# A nanobody against an MmcB-related protein

An isoleucine sits at the heart of this binding site, offering a greasy side chain to pack against and a backbone available for hydrogen bonds. It lies in a strand of the target, a DNA repair protein MmcB-related protein from Alphaproteobacteria. All structures and outcomes here come from computation, and none from measurement.

Target sequence: MTRGAARLFEDLGCAVVTEFTLANGRRADVAALAADGGISLVEVKSGVPDFRADAKWSEYLDFCDSLYFAVAPTFPLDLLPGAAICGVILADAWEATILRPAPVQRLAAARRRAMTIRIARVAASRLRAFTDPRL

Starting nanobody: QVQLQESGGGLVQPGGSLRLSCAASGSISSVYLMGWYRQPPGKQREWVATITSSGRTHYADSVKGRFAISRDNAKNTVYLQMNDLKPEDTAVYYCNAFRPPYTSWGQGTQVTVSS

The predicted pose of the binder on its target:
Amino acid sequence: MTRGAARLFEDLGCAVVTEFTLANGRRADVAALAADGGISLVEVKSGVPDFRADAKWSEYLDFCDSLYFAVAPTFPLDLLPGAAICGVILADAWEATILRPAPVQRLAAARRRAMTIRIARVAASRLRAFTDPRL
Amino acid sequence: QVQLQESGGGLVQPGGSLRLSCAASGSISSVYLMGWYRQPPGKQREWVATITSSGRTHYADSVKGRFAISRDNAKNTVYLQMNDLKPEDTAVYYCNAFRPPYTSWGQGTQVTVSS
Repeated sequence: MTRGAARLFEDLGCAVVTEFTLANGRRADVAALAADGGISLVEVKSGVPDFRADAKWSEYLDFCDSLYFAVAPTFPLDLLPGAAICGVILADAWEATILRPAPVQRLAAARRRAMTIRIARVAASRLRAFTDPRL
Repeated sequence: QVQLQESGGGLVQPGGSLRLSCAASGSISSVYLMGWYRQPPGKQREWVATITSSGRTHYADSVKGRFAISRDNAKNTVYLQMNDLKPEDTAVYYCNAFRPPYTSWGQGTQVTVSS
């Protein structure tokens, strides 16, 4: 599901970082940075136990303009937060589409700047590690 | 920030066909996921179909094999061909354009399937 969600946002012109750690220590499955600075976060939920174990998913809302849950076609959609809070992505291992678009709550300028810098630093660090691995 | 306008709705008998059009005010060619959603009477809006910028399509199970989404990027237009219409397809149909993180909705066009 993560690959499908990441590819969806890449195909829509975003730069994507997976397994992205926020300043509060939580890790989003996908962070997507649009060309205009828009930030979307995606949380992949593999099933009902996975969703119910995450009591703090609302904390992601402070770090994005839009939040999505990515779920398989068999996931009970009624369990997810309503349309006023998040969007829903229907995903498999290779593909994804928007089942329900997320509302936008624009980040404050300081938080947007911090998130943009953090995304850039994580991406640059991973690229350096890939191209110049240290033993 | 595209503006969207649907057309082609109307009254049709069961088993009939309609073709919906969605005209966009700007280019949809490279970064927009386009889609159709519908709101049946007394129900919440539900997903019908999406089409990627590369032309890949996805459909809700309830419409697979009967509906076809297409896009003409040169005309900035998305279509929904609806065949073998059923009373359950009665709804206001909305065009949607998604460019992260933002989405745009059309005003909607009424489709009524009734004897």

Numbering runs sequentially along each chain, without an antibody scheme.

The isoleucine is the target's Ile98. The binder's framework Tyr37 hydrogen-bonds to its backbone, while CDR2 meets the target's nearby Glu95 and Thr97. CDR3 covers a hydrophobic patch that includes the target's helix residues Phe9 and Leu12. Each candidate is built on the running best and compared with it.

## The helix and the central strand

With V31L in CDR1, the binder is predicted to bind more tightly. Its Val31 packs on the target's Leu12, whereas the longer leucine only grazes Leu12 and Gly13, so the contacts do not explain the gain. The swap is carried forward.

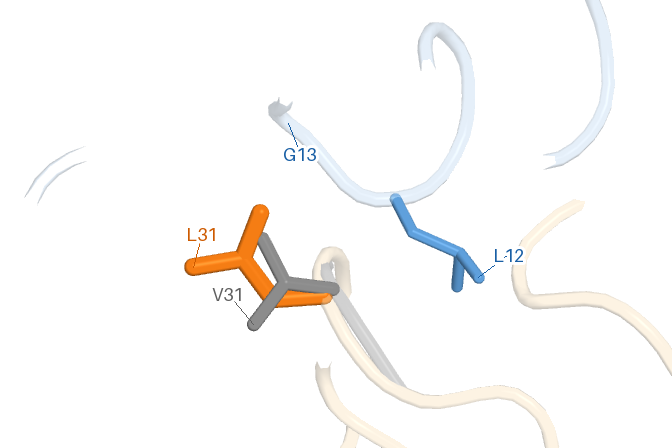
V31L near the target's Leu12 and Gly13, with the old side chain gray, the new one orange and target residues blue. Each close-up shows one of several predicted models, with close polar atoms joined by dashes; the text counts only contacts that most of the models share.

The candidate pairing H58F in CDR2 with T103Q in CDR3 is a far weaker binder in the model. Beforehand, the binder's His58 hydrogen-bonds to the target's Glu95 and rests on Thr97, while its Thr103 lies against the target's Pro101. Afterward no reliable pose emerges, and neither swap can be blamed alone.

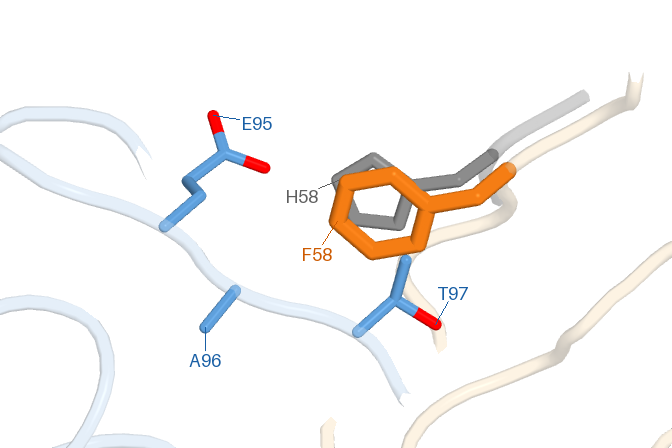
H58F beside the target's Glu95, Ala96 and Thr97.

If L33E is introduced into CDR1, binding is expected to improve. The binder's Leu33 packs on the target's Leu12 and Ile98. Glutamate keeps the Ile98 contact and adds hydrogen bonds to Thr97 and the Ile98 backbone, probably satisfying polar groups that leucine cannot.

Elsewhere, the binder's Tyr37 and Ser53 gain hydrogen bonds to the backbones of the target's Leu99 and Asp11, respectively, though its Trp47 leaves the target's Thr97. Glu33 joins the running best.

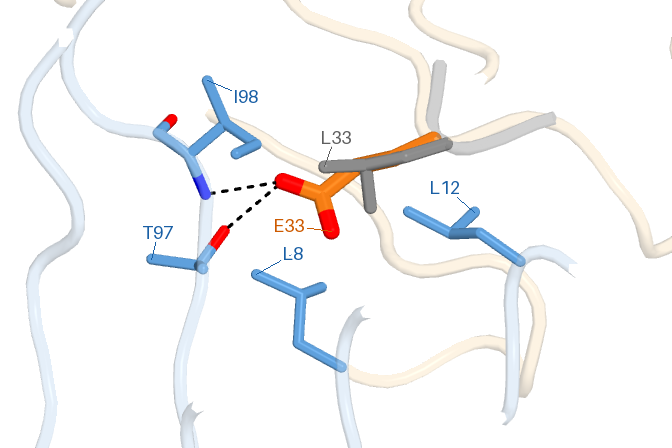
L33E among the target's Leu8, Leu12, Thr97 and Ile98.

H58F on its own makes predicted binding drop sharply. The binder's His58 now only packs on the target's Thr97, and phenylalanine touches both Thr97 and Glu95. However, the binder's Tyr37 loses its bond to the target's Ile98 backbone, which may matter more than the added packing.

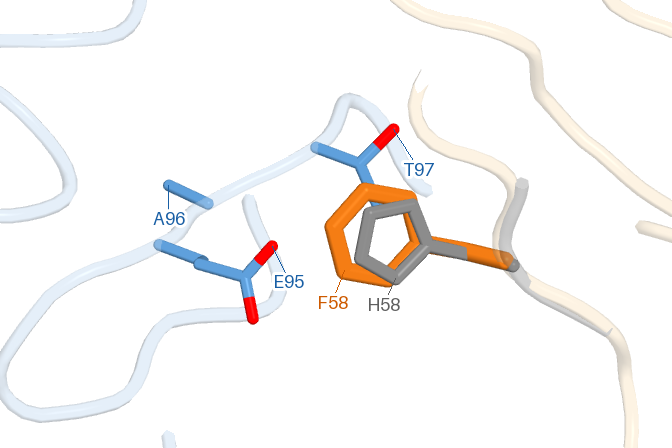
H58F with the target's Glu95, Ala96 and Thr97.

With E33V, the modelled binder appears to bind far less tightly. No dependable pose replaces the one in which its Glu33 bonds to the target's Thr97 and Ile98. Valine is short and nonpolar, so it presumably supplies neither glutamate's hydrogen bonds nor leucine's reach.

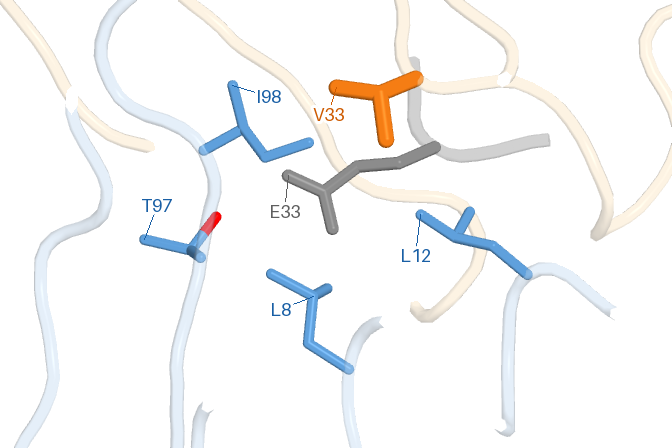
E33V among the target's Leu8, Leu12, Thr97 and Ile98.

## CDR3 and the rim of the site

The Y102H candidate is about level with the running best in predicted binding. The binder's Tyr102 packs on the target's Val104, while histidine hydrogen-bonds to the target's Asp36 instead. The exchange seems an even one, and tyrosine stays.

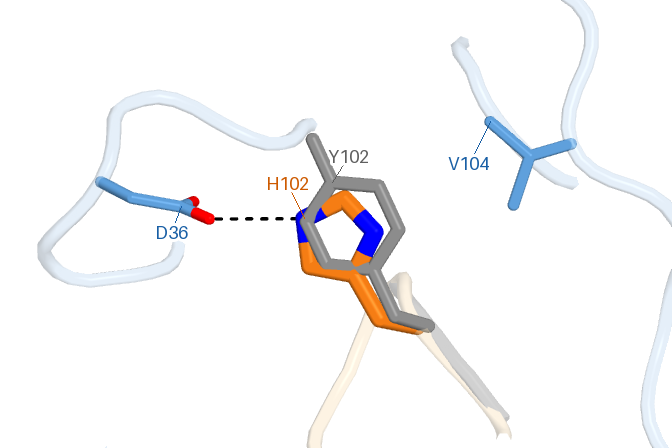
Y102H near the target's Asp36 and Val104.

If S54K in CDR2 and T103Q are introduced together, binding should improve, by the model's estimate. The binder's Ser54 has no lasting contact, but lysine reaches the target's Asp11, where its positive charge may help although no salt bridge appears. The binder's Gln103 keeps threonine's packing on the target's Pro101 and adds a hydrogen bond to the Ala102 backbone. Either could contribute, and both are carried forward.

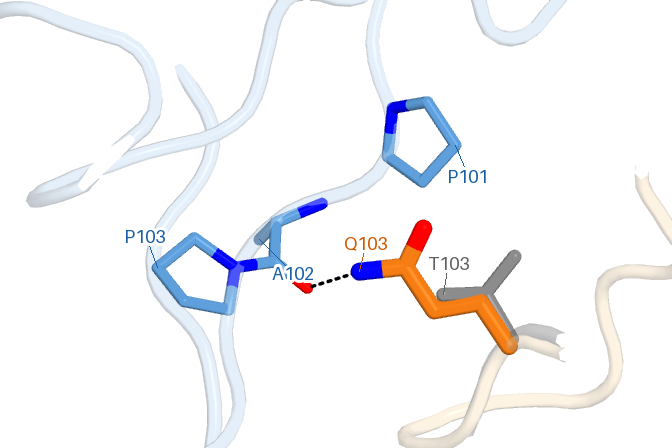
T103Q beside the target's Pro101, Ala102 and Pro103.

Combining N96W and P100S in CDR3 makes predicted binding fall steeply. Where the binder's Asn96 merely brushes the target's Pro101, tryptophan packs on it and on Ile98. The binder's Pro100 covers the target's Phe9, Leu12 and Cys14, but serine retains only Phe9, and the binder's Pro101 leaves the target's Asp65. A polar, more flexible residue may suit this greasy patch poorly, though the bulky tryptophan could also be responsible.

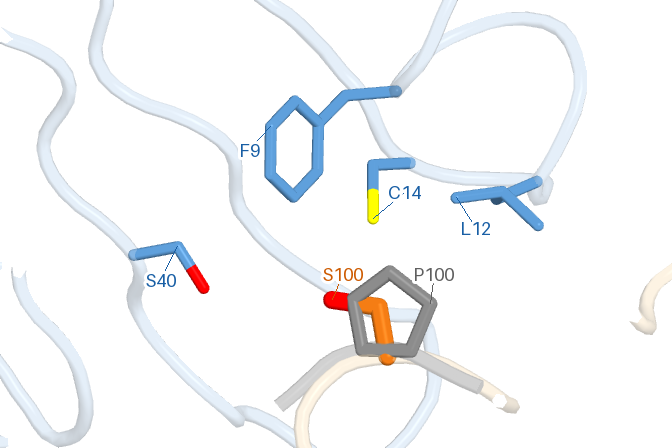
P100S near the target's Phe9, Leu12, Cys14 and Ser40.

With F98M and P100A, both in CDR3, the binder is computed to hold the target much less tightly. Methionine keeps the contacts of the binder's Phe98 with the target's Tyr68 and Ile98 but loses Leu12. Alanine keeps the target's Phe9 and Leu12 but loses Cys14. Both swaps are nonpolar, suggesting that ring shape or rigidity matters in at least one position.

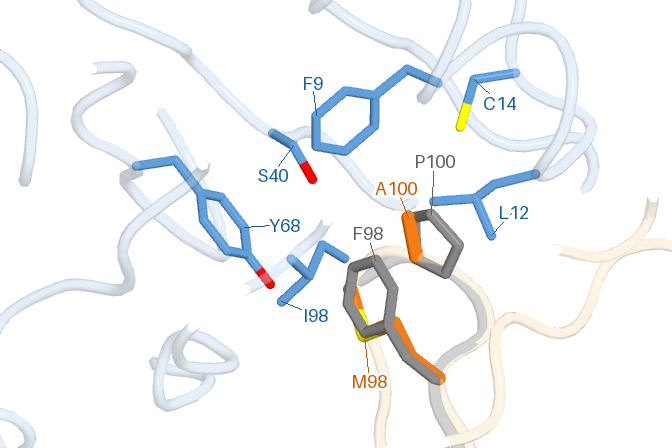
F98M and P100A with the target's Phe9, Leu12, Cys14, Tyr68 and Ile98.

## CDR2 and the neighboring loops

The candidate carrying Y32S in CDR1 and T50P in CDR2 is predicted to be a much weaker binder. At binder position 32, either residue just skims the target's Leu12. Proline cannot reproduce the hydrogen bond from the binder's Thr50 to the target's Thr97, and sits only loosely against that strand.

The binder's Thr52 gains packing on the target's Thr97, but its Tyr37 loses the Ile98 backbone bond and its Trp47 leaves the target's Leu90. Proline is the likelier cause, though the pairing leaves this open.

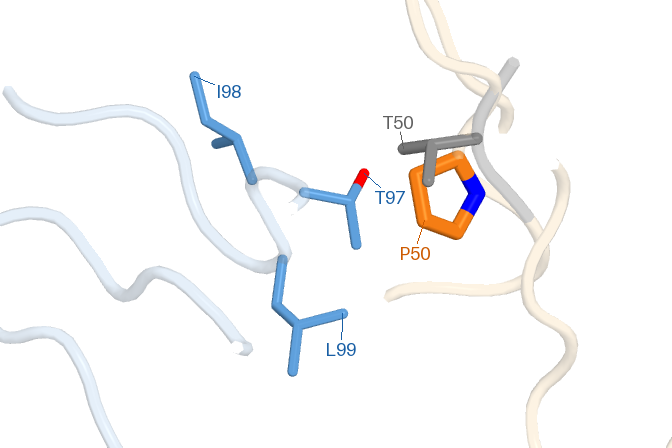
T50P beside the target's Thr97, Ile98 and Leu99.

If H58F is introduced now, with the binder's Lys54 and Gln103 present, predicted binding stays about the same. Phenylalanine again adds the target's Glu95 to the Thr97 contact. This time the binder's Tyr37 keeps its bonds, and its Glu33 gains packing on the target's Leu12. The swap's cost seems to depend on the surrounding design, and His58 stays.

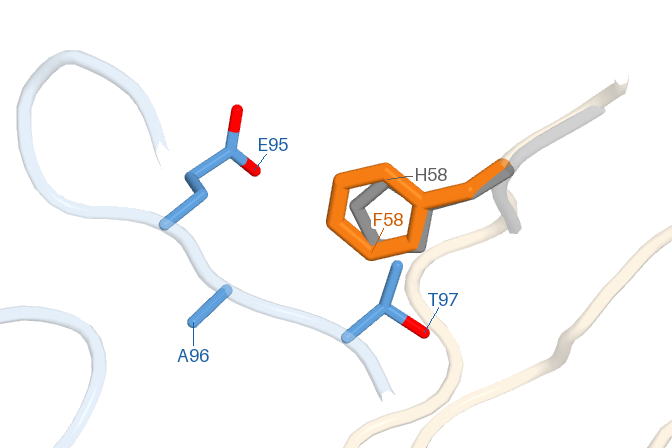
H58F against the target's Glu95, Ala96 and Thr97.

S53I in CDR2 with P101R in CDR3 lowers modelled binding greatly. Isoleucine trades the binder's Ser53 bond to the target's Asp11 backbone for packing on Leu12. Arginine keeps proline's contacts with the target's Gly38 and Asp65 and adds Val104, but loses the backbone bond to Ser66. It also brings positive charge close to the target's Arg106 and Arg112.

Meanwhile, the binder's Tyr37 loses its Ile98 bond and Leu99 packing on the target, and its Tyr102 leaves the target's Val104. Repulsion and lost hydrogen bonds are both plausible causes.

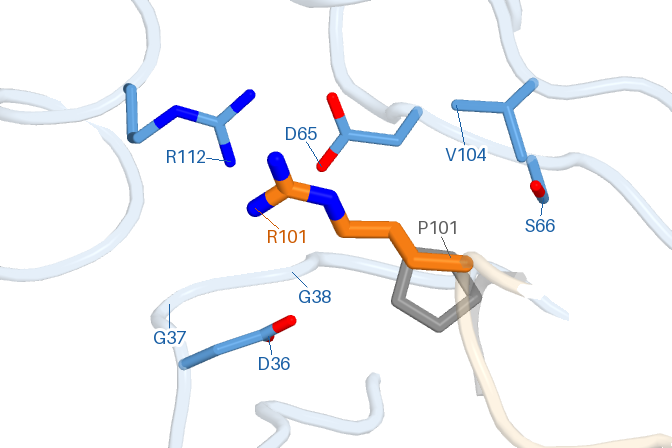
P101R among the target's Gly38, Asp65, Ser66, Val104 and Arg112.

With L31I and E33L in CDR1, the binder appears far weaker in the prediction. Isoleucine loses even the light touch of the binder's Leu31 on the target's helix. Leucine at 33 packs on the target's Ile98 and Pro101 but gives up glutamate's hydrogen bonds.

The pose shifts: the binder's Tyr32 settles on the target's Leu12 and Ile98, and its Trp47 reaches the target's Leu77, while its Tyr37 loses its bonds to the strand. This fits an anchoring role for Glu33, although L31I may contribute.

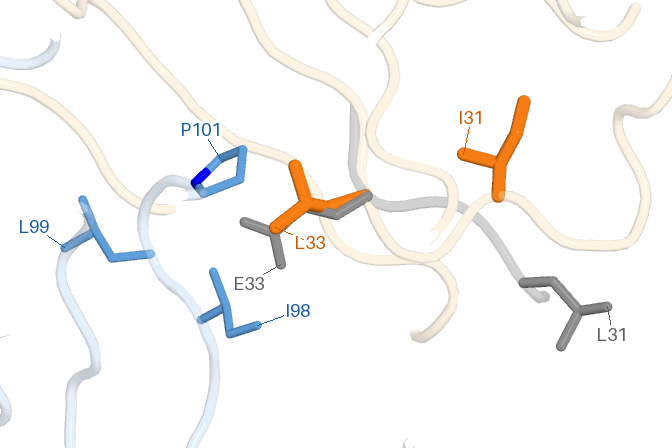
E33L and L31I near the target's Ile98, Leu99 and Pro101, with the old binder laid onto the new pose.

The K54H candidate is a weaker predicted binder than the running best. Histidine keeps lysine's packing on the target's Asp11 and adds a hydrogen bond, while the binder's Glu33 gains packing on the target's Leu12 and Thr97. The extra contacts do not explain the decline, but a mostly neutral histidine may complement aspartate less well than lysine does.

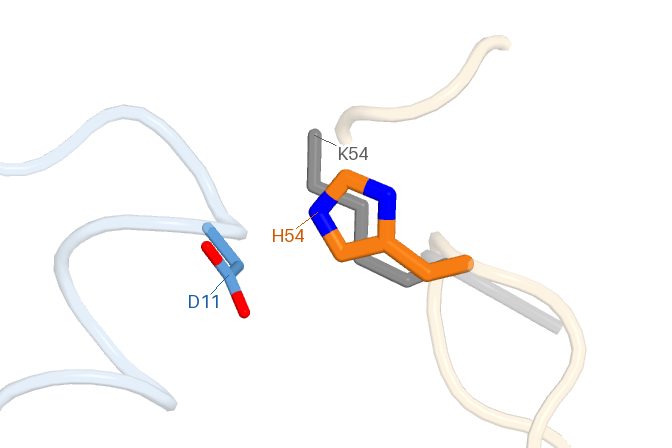
K54H beside the target's Asp11.

If Y102I is introduced into CDR3, binding is expected to weaken. The binder's Tyr102 rests on the target's Val104, whereas isoleucine only brushes Arg106. Tyrosine and histidine each find a partner here, perhaps because a flat ring with a polar group suits this rim.

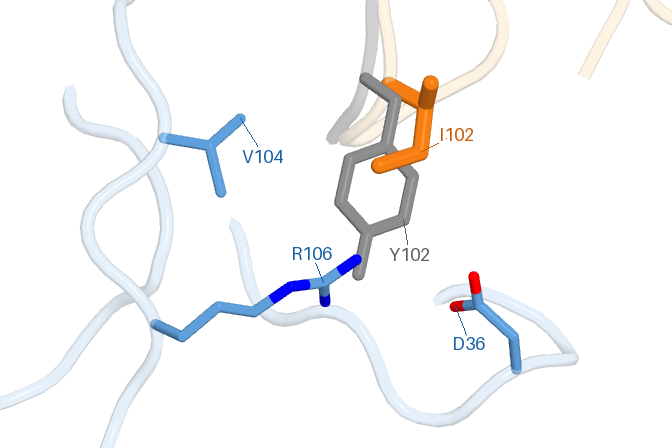
Y102I near the target's Asp36, Val104 and Arg106.

Y32I together with T50L makes computed binding plunge. The binder's Tyr32 has only slight contact with the target's Leu12, and its Thr50 bonds to the target's Thr97. The variant yields no trustworthy pose. Leucine lacks the hydroxyl for that bond, but its effect cannot be separated from that of Y32I.

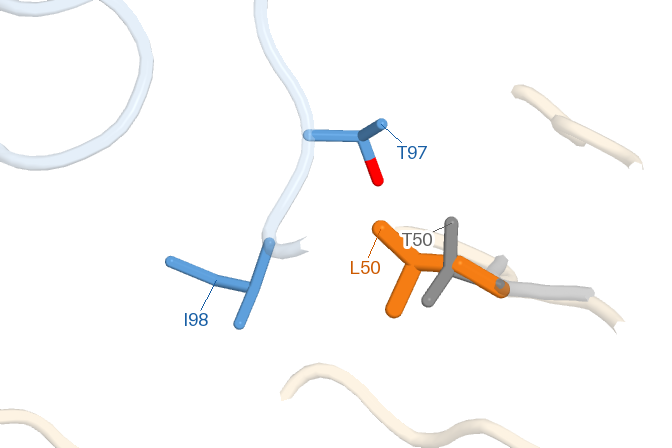
T50L near the target's Thr97 and Ile98, with the variant laid onto the earlier design's pose.

With T50Q alone, the binder is predicted to bind less tightly. The longer glutamine bonds to the target's Ile98 backbone instead of Thr97. The binder's Leu31 gains packing on the target's Leu12, but its Tyr37 loses both its Ile98 bond and its packing on the target's Pro101. Glutamine seems to displace an existing partner, so polarity alone is not enough here.

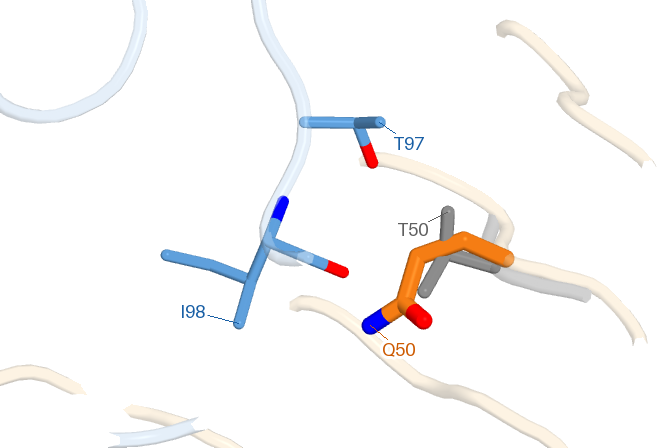
T50Q beside the target's Thr97 and Ile98.

## The interface as a whole

The best design carries V31L, L33E, S54K and T103Q. It is predicted to bind far better than the starting nanobody, with a confidently modelled interface.

Final sequence: QVQLQESGGGLVQPGGSLRLSCAASGSISSLYEMGWYRQPPGKQREWVATITSKGRTHYADSVKGRFAISRDNAKNTVYLQMNDLKPEDTAVYYCNAFRPPYQSWGQGTQVTVSS

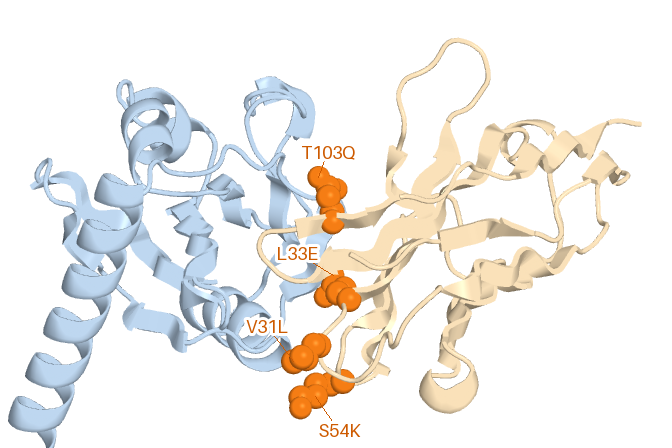
The final complex, with the target pale blue, the binder pale orange and the side chains that differ from the start as orange spheres.

Above all, the predictions favor hydrogen bonds along the target's strand from Thr97 to Leu99. The binder supplies them through a long, polar Glu33, a compact Thr50 and framework Tyr37, whose bond to the target's Ile98 disappears in several weaker candidates. Beside these, the binder's Trp47 packs on the target's Leu90 and Leu99, and its Arg56 forms a salt bridge with the target's Glu95.

Over the target's Phe9, Leu12, Cys14 and Tyr68, the predictions favor the binder's Phe98 and Pro100 rings, with its Pro101 against the target's Gly38, Asp65 and Ser66, although these residues were changed only in paired swaps. At the binder's edges, they favor leucine at 31, serine at 53 and lysine at 54 facing the target's Asp11, tyrosine or histidine at 102, and glutamine at 103, whose benefit is not isolated.

They argue against nonpolar residues at binder position 33, replacing its Thr50, shrinking its CDR3 rings, and probably positive charge near the target's Arg106 and Arg112. Phenylalanine at binder position 58 is neutral at best. In these models, an added contact seldom pays if it costs a hydrogen bond to the central strand.